# Shaping a nanobody interface on an M41 peptidase

The starting design is a 120-residue nanobody set against a peptidase M41 domain-containing protein from Alphaproteobacteria. All structures and binding outcomes described here come from computational prediction, not measurement.

Target sequence: MRMKIKLEAAYHEAGHIVAAKRSIFHDVVGGVDLEAYGAGGTHISLSKTKLRNAGKIQSPSSQHDKDVAKDLAVVLTAGFAAEQIAAQKNLALTPNRQCADPDYDFLDDVLQNAGLSRKTDRAELAAHTLLTQEWEKVERIAALAFEKGGLSSAQLDELINEILL

Starting nanobody: EVQLVESGGGLVQPGGSLRLSCAASGFTFSKYSMAWFRQAPGKEREFVAESPSARFIYYGASVVGRFTMSRDDSKNTVYLQMNSLRAEDTAVYYCAAKSRKTGDTNFAYWGQGTLVTVSS

Structure prediction before any mutation:
């Protein structure tokens, strides 16, 4: 059976996108796949340029750097945070934590590997704060992604250049 | 028993595209970082890309902008979309896996490889 595309998925991925673009070390790669809700519908990577601007060199151990890990934690929690904010504004929406479980499972490993055990609550607060401040941009990304059933890499890049730069 | 089985290799012209797949079994896929490596004849194995989770991906410098890695945890499968292929991309491509545990830097599990030949 064809999977129905959910508006919660659009907010989820928009949350990751805004958080990654505003992050100190990370960036978005590719487009938005709303059928991959809970399965990495938006790809995130370390940005060599952002690392270099902060005086760091990308290496196999970069993901264990405490500053990099804290930054990634905000990005990883931003998907579910966006769903929660959206549901506060539209009571027909229901946040789905199970679709965020892969992000939280990876987050646990990220924090443990950086020696920052169990700081998930701080990351969640930071993500919620950021997305609340940027909500208009989250809304525009989510609305367009939902309208189009996803976004190609070119479509996402064009939108980001319009609203986040 | 852990198994990684690559597929999709073949002969392709320069500038062409090819998509590799790697089917995994024998471990909890979502708890593992998955990667692609390649080895050309007479050369050391080269890092291509790594996906610690479905959302998070690293690329090797020689393939950035040309290759796209993805993974589907529901199918225990990773993919490598290779575009703008060049002769120097000719190699045996290996799928690899490692636990995300603290201290693990080496990939413990490897497939048998799939040959990609880029030639006129």
């Amino acid at each position: 059976m064809r999977m129905k595309i959910k508006l919660e998925a659009a907010y989820h991925e928009a949350g990751h996108i805004v958080a990654a673009k505003r992050s100190i070390f990370h960036d978005v790669v590719g487009g938005v796949d709303l059928e991959a809700y809970g399965a990495g519908g938006t790809h995130i990577s370390l940005s060599k340029t952002k690392l270099r601007n902060a005086g760091k060199i990308q290496s196999p151990s970069s993901q264990h750097d405490k500053d990099v890990a804290k930054d990634l934690a905000v990005v990883l929690t931003a998907g579910f945070a966006a769903e929660q904010i959206a549901a506060q504004k539209n009571l027909a929406l229901t946040p789905n934590r199970q679709c965020a479980d892969p992000d939280y499972d990876f987050l646990d490993d990220v924090l443990q590997n950086a020696g920052l055990s169990r700081k998930t609550d701080r990351a969640e607060l930071a993500a919620h704060t950021l997305l609340t401040q940027e909500w208009e941009k989250v809304e525009r990304i989510a609305a367009l992604a939902f309208e189009k059933g996803g976004l190609s890499s070119a479509q996402l890049d064009e939108l980001i250049n319009e609203i986040l730069l | 028993e852990v198994q990684l089985v690559e597929s999709g290799g073949g002969l392709v012209q320069p500038g062409g595209s090819l998509r590799l797949s790697c089917a995994a079994s024998g471990f909890t896929f979502s708890k593992y970082s998955m990667a692609w490596f390649r080895q050309a004849p007479g050369k050391e194995r080269e890092f291509v890309a790594e996906s610690p989770s479905a959302r998070f991906i690293y690329y090797g410098a020689s393939v950035v902008g040309r290759f796209t890695m993805s993974r589907d945890d529901s199918k225990n499968t990773v993919y490598l979309q290779m575009n703008s292929l060049r002769a120097e991309d000719t190699a045996v491509y290996y799928c690899a896996a490692k636990s995300r545990k603290t201290g693990d830097t080496n990939f413990a599990y490897w497939g048998q490889g799939t040959l990609v030949t880029v030639s006129s």

Numbering runs sequentially along each chain. The binder's CDR2 loop lies along a target strand, pairing backbone to backbone with Ile44. From this loop, Arg55 reaches target His12, Glu13, His16 and Asp103, while Phe56 rests among His26, Ile44, Ser45, Leu46, Leu72 and Phe106. In CDR3, Arg100 meets the target helix bearing Phe106, Asp109 and Asn113.

Every substitution is in the binder, and each variant is built on and compared with the incumbent, the best design so far.

## CDR2 beside the target strand

P52N leaves the ranking essentially unchanged. Like the proline, the asparagine lies against target Phe106, and its amide adds a hydrogen bond to Gln63. That bond brings no evident advantage, and Pro52 stays.

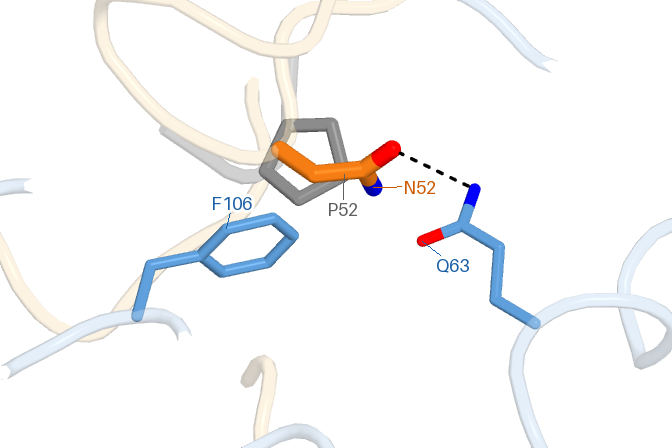
P52N beside target Gln63 and Phe106, with the old side chain gray, the new one orange and target residues blue. Here and below, any dashes link polar atoms that lie close in one sampled model; the text counts only contacts that most of the models share.

I57Y ranks lower. Tyrosine preserves the isoleucine's contact with target His43 and its backbone bonds to Ile44 and Ser45, but its neighbors adjust. Binder Arg55 loses its bond to the target's Thr42 backbone and its packing on Ile44, and binder Phe56 trades target His26 for Val75 and Leu76. The larger ring may unsettle the loop, at a cost that a new salt bridge from binder Lys31 to target Asp105 does not repay.

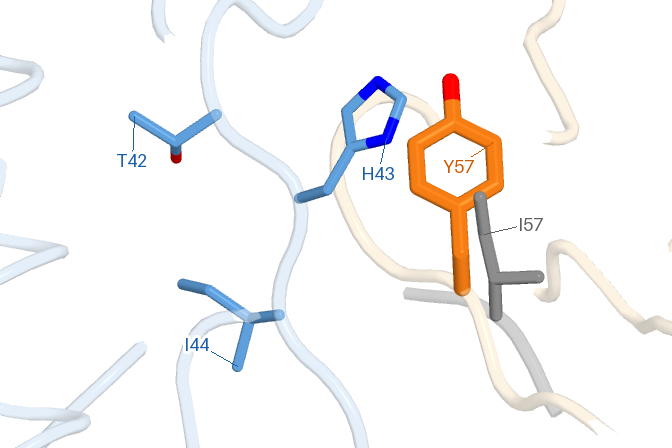
I57Y with target Thr42, His43 and Ile44.

## The arginines and the strand edge

For R100N, the predicted effect is negative. The backbone bond to target Asn113 survives, and the asparagine still touches Asp109. Being short and neutral, however, it gives up the salt bridge to Asp109 and the packing on Phe106, which probably explains the decline.

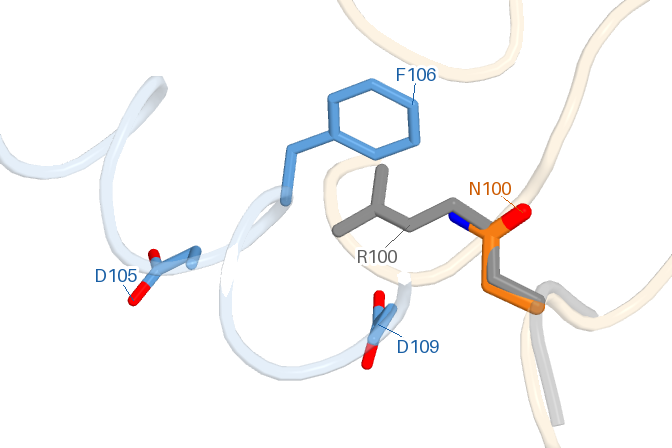
R100N with target Asp105, Phe106 and Asp109.

R100Y is strongly disfavored by the calculation. The complex cannot be placed with confidence, so no new contacts can be described. Together with the asparagine result, this suggests that the acidic site needs arginine's charge and flexible reach.

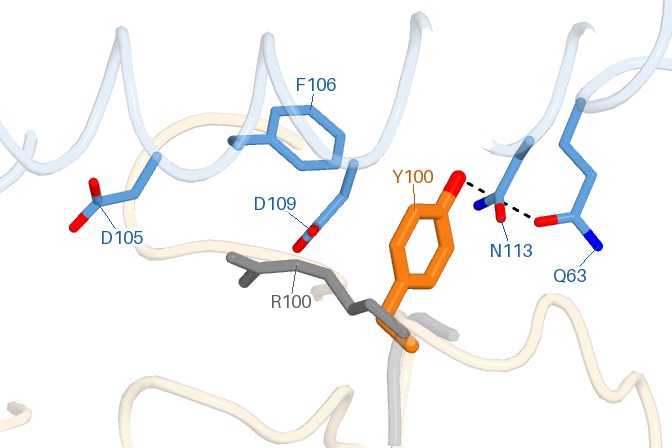
R100Y with target Gln63, Asp105, Phe106, Asp109 and Asn113.

R55I also ranks lower. Arginine forms salt bridges with target Glu13 and Asp103 and hydrogen bonds with His12, His16 and the Thr42 backbone. Isoleucine's hydrocarbon side chain can do none of this. The binder shifts, residue 55 pairs with the backbone of target Gly41 instead of Ile44, and binder Tyr58 leaves target Leu46. Arg55 thus appears to hold the loop in register.

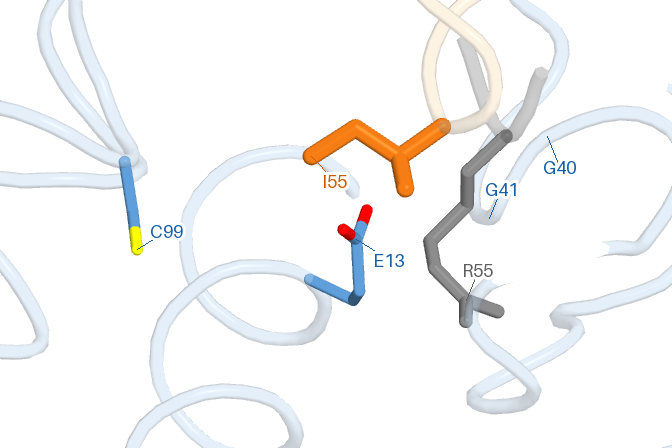
R55I with target Glu13, Gly40, Gly41 and Cys99, the old binder overlaid on the new pose.

The calculation disfavors I57V. Valine maintains the backbone bonds to target Ile44 and Ser45 but, one carbon shorter, no longer packs against His43 in this model. A looser fit along the strand is a plausible cause, and the starting design remains the incumbent.

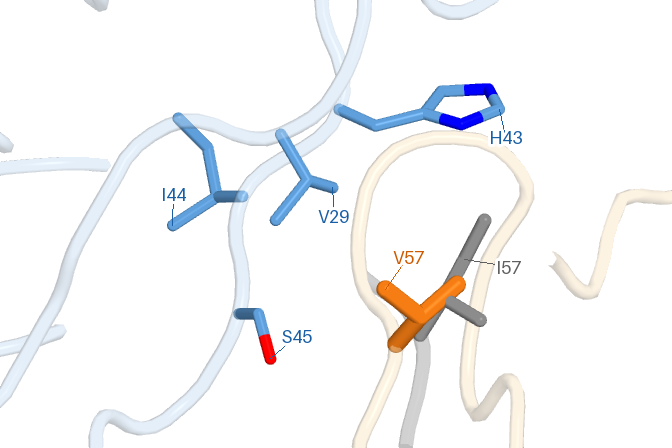
I57V with target Val29, His43, Ile44 and Ser45.

## The rim and the aromatic pocket

G103K has a positive predicted effect. The glycine in CDR3 makes no lasting contact with the target, whereas lysine extends to lie against Asn113. The benefit seems to come from this added surface, since no salt bridge appears. This variant becomes the incumbent.

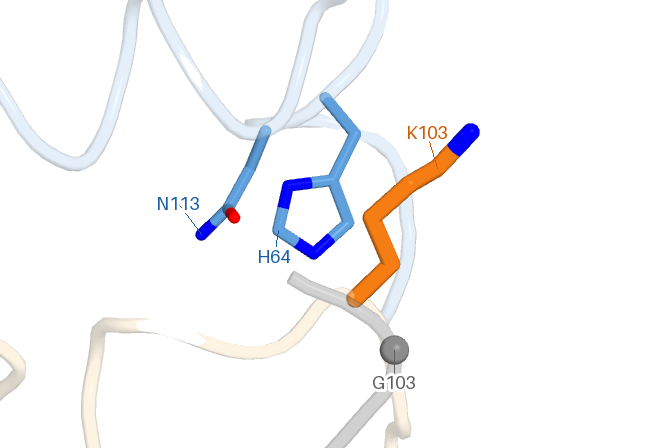
G103K with target His64 and Asn113.

A54V/Y58F ranks higher and is carried forward. Alanine only grazes the target loop at Ala39 and Gly40, while valine settles against it. Tyr58, which bonds to target Gln63 in the starting model, is only loosely engaged in the incumbent, and phenylalanine is similarly loose. Binder Arg55 loses contact with target Gly40, and binder Thr102 loses a backbone bond to target Asn113. The valine's packing is an appealing explanation, but the substitutions arrive together and neither can claim the gain alone.

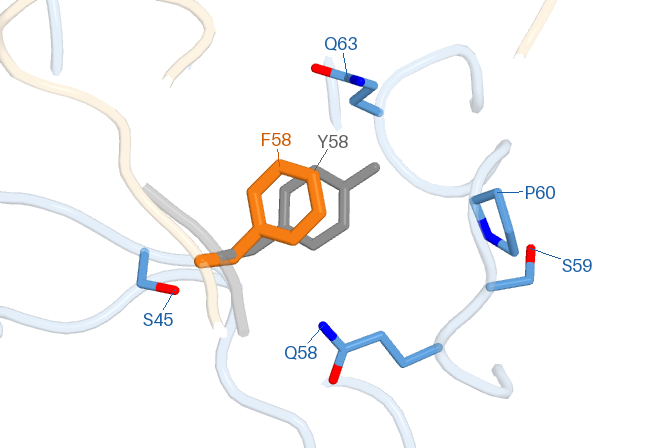
Y58F with target Ser45, Gln58, Ser59, Pro60 and Gln63.

With V54M/F56W, the predicted effect is strongly negative. Methionine retains target Ala39 but not Gly40. Tryptophan keeps Leu72 and Phe106 while abandoning His26, Ile44, Ser45 and Leu46. Binder Arg55 also exchanges its packing on target Asp103 for Gly40. The indole may be too large for the pocket that phenylalanine fills, although the methionine could share the blame.

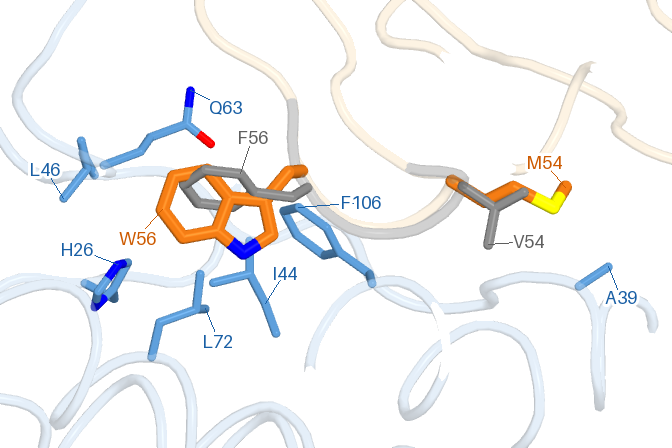
V54M/F56W with target His26, Ala39, Ile44, Leu46, Gln63, Leu72 and Phe106.

T102D makes no appreciable difference to the ranking. Threonine merely brushes target His64 and Asn113, and aspartate finds no consistent partner. The position appears to contribute little, and Thr102 is retained.

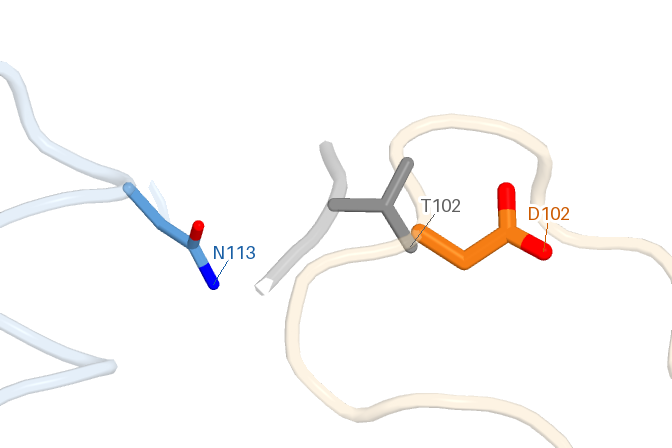
T102D with target Asn113.

## CDR2 around the target's Phe106 and His43

S53T is disfavored by the calculation. Serine and threonine both lie against target Phe106, and binder Phe56 even gains a contact with target Gln63. The contacts do not explain the decline, though a branched side chain may suit this part of the loop poorly.

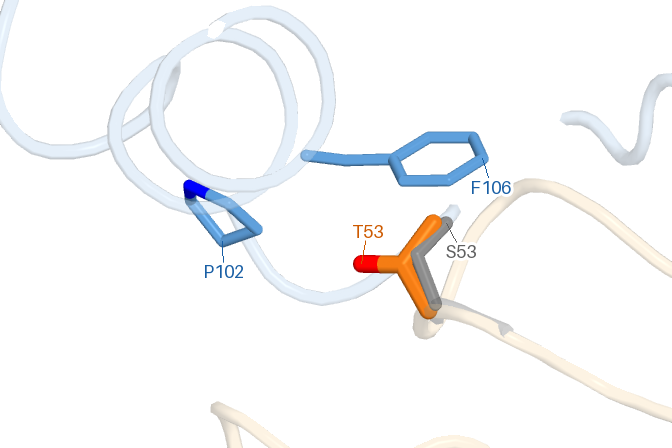
S53T with target Pro102 and Phe106.

P52W/S53I ranks below the incumbent. Both larger residues still meet target Phe106. Binder Arg55, Phe56 and Thr105 gain contacts with target Gly40, Gln63 and Ser61, respectively, but Phe56 loses Leu46. Branching at 53 would be a cause shared with the threonine variant, yet the tryptophan's part cannot be separated.

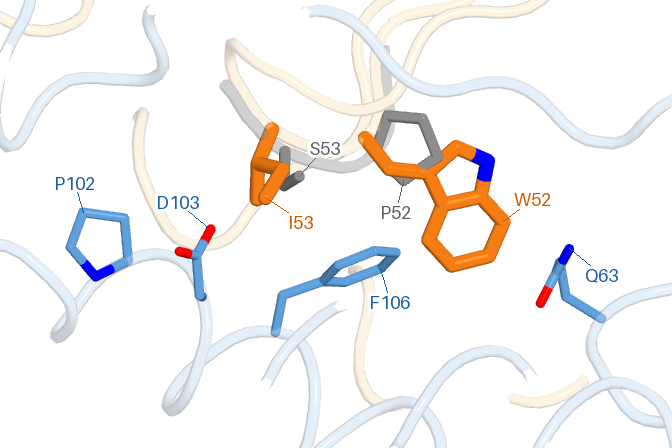
P52W/S53I with target Gln63, Pro102, Asp103 and Phe106.

R55K/I57V ranks far lower. Lysine preserves the salt bridges to target Glu13 and Asp103, but loses the hydrogen bonds to His12, His16 and Thr42 and the packing on Ile44 and Asp103. Binder Phe56 leaves target Leu46, while binder Phe58 gains Gln63. Charge alone probably cannot replace arginine's broad hydrogen-bonding group. Valine is disfavored on its own, however, and may contribute. Here it does reach target His43, so that contact is no guarantee of a good fit.

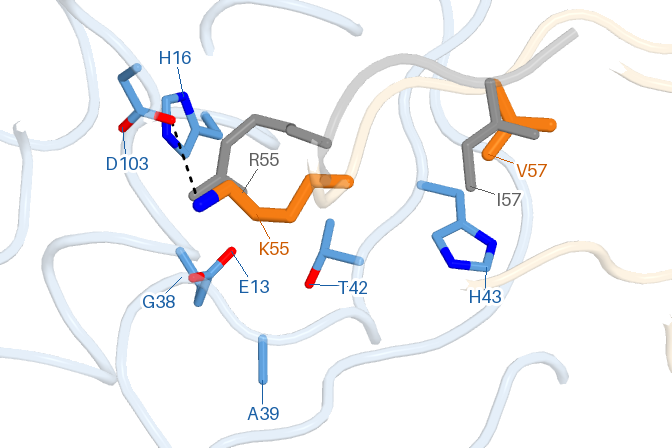
R55K/I57V with target Glu13, His16, Gly38, Ala39, Thr42, His43 and Asp103.

## The surface from the target's Leu46 to Gln63

F58L is favored by the calculation and becomes the incumbent. Phenylalanine only skims target Ser45, Gln58 and Gln63, whereas leucine makes a hydrophobic contact with Leu46. Binder Phe56 also gains target Gln63, and binder Thr105 gains Ser61. The smaller aliphatic side chain apparently fits where the flat ring cannot settle.

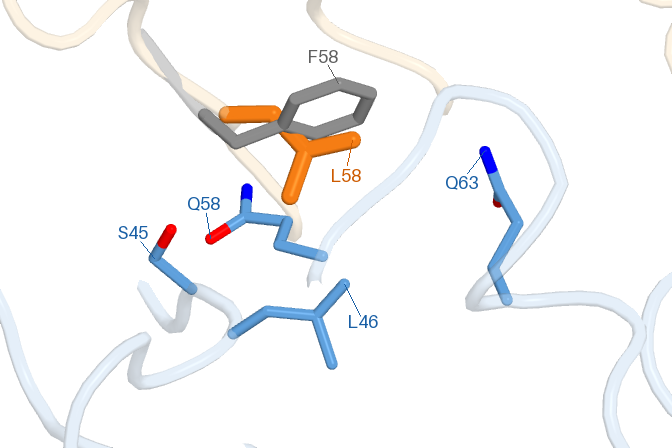
F58L with target Ser45, Leu46, Gln58 and Gln63.

The predicted effect of T105I is neutral. Threonine and isoleucine both rest on target Pro60 and Ser61, so added hydrophobicity seems to offer little here. Thr105 stays.

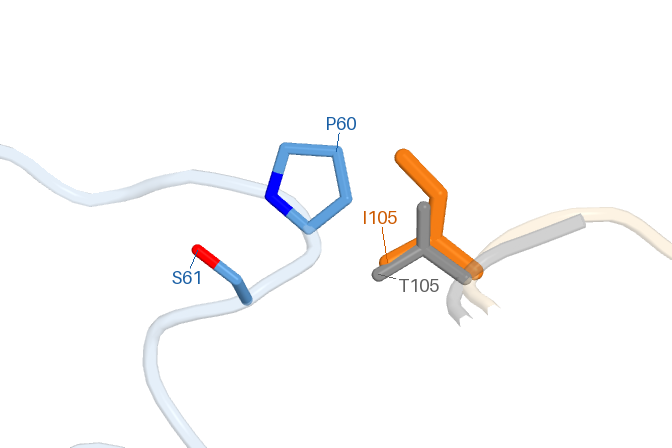
T105I with target Pro60 and Ser61.

## What the target wants

The best design carries A54V/Y58L/G103K. It ranks far above the start, with a confidently predicted interface in which binder Lys101 also forms a salt bridge to target Asp109 and binder Lys103 touches His64 as well as Asn113.

Final nanobody: EVQLVESGGGLVQPGGSLRLSCAASGFTFSKYSMAWFRQAPGKEREFVAESPSVRFILYGASVVGRFTMSRDDSKNTVYLQMNSLRAEDTAVYYCAAKSRKTKDTNFAYWGQGTLVTVSS

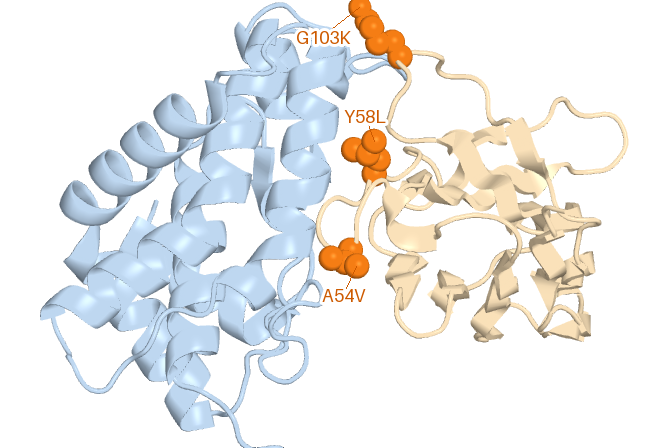
The final complex, with the target pale blue, the binder pale orange and side chains that differ from the start as orange spheres.

The predictions favor a CDR2 paired with the target strand, with arginine at 55 for the polar site around target Glu13, phenylalanine at 56 for the largely hydrophobic pocket, and isoleucine at 57 beside target His43. Modest aliphatic residues suit the flanks: leucine at 58 and, on less direct evidence, valine at 54. In CDR3, they favor arginine at 100 against target Asp109 and lysine at 103 against Asn113.

The calculations argue against replacing either arginine, resizing residue 57, placing branched residues at 53, or enlarging 54 and 56 together. Binder positions 102 and 105 tolerate the substitutions tried, as does 52 with asparagine, but without predicted gain.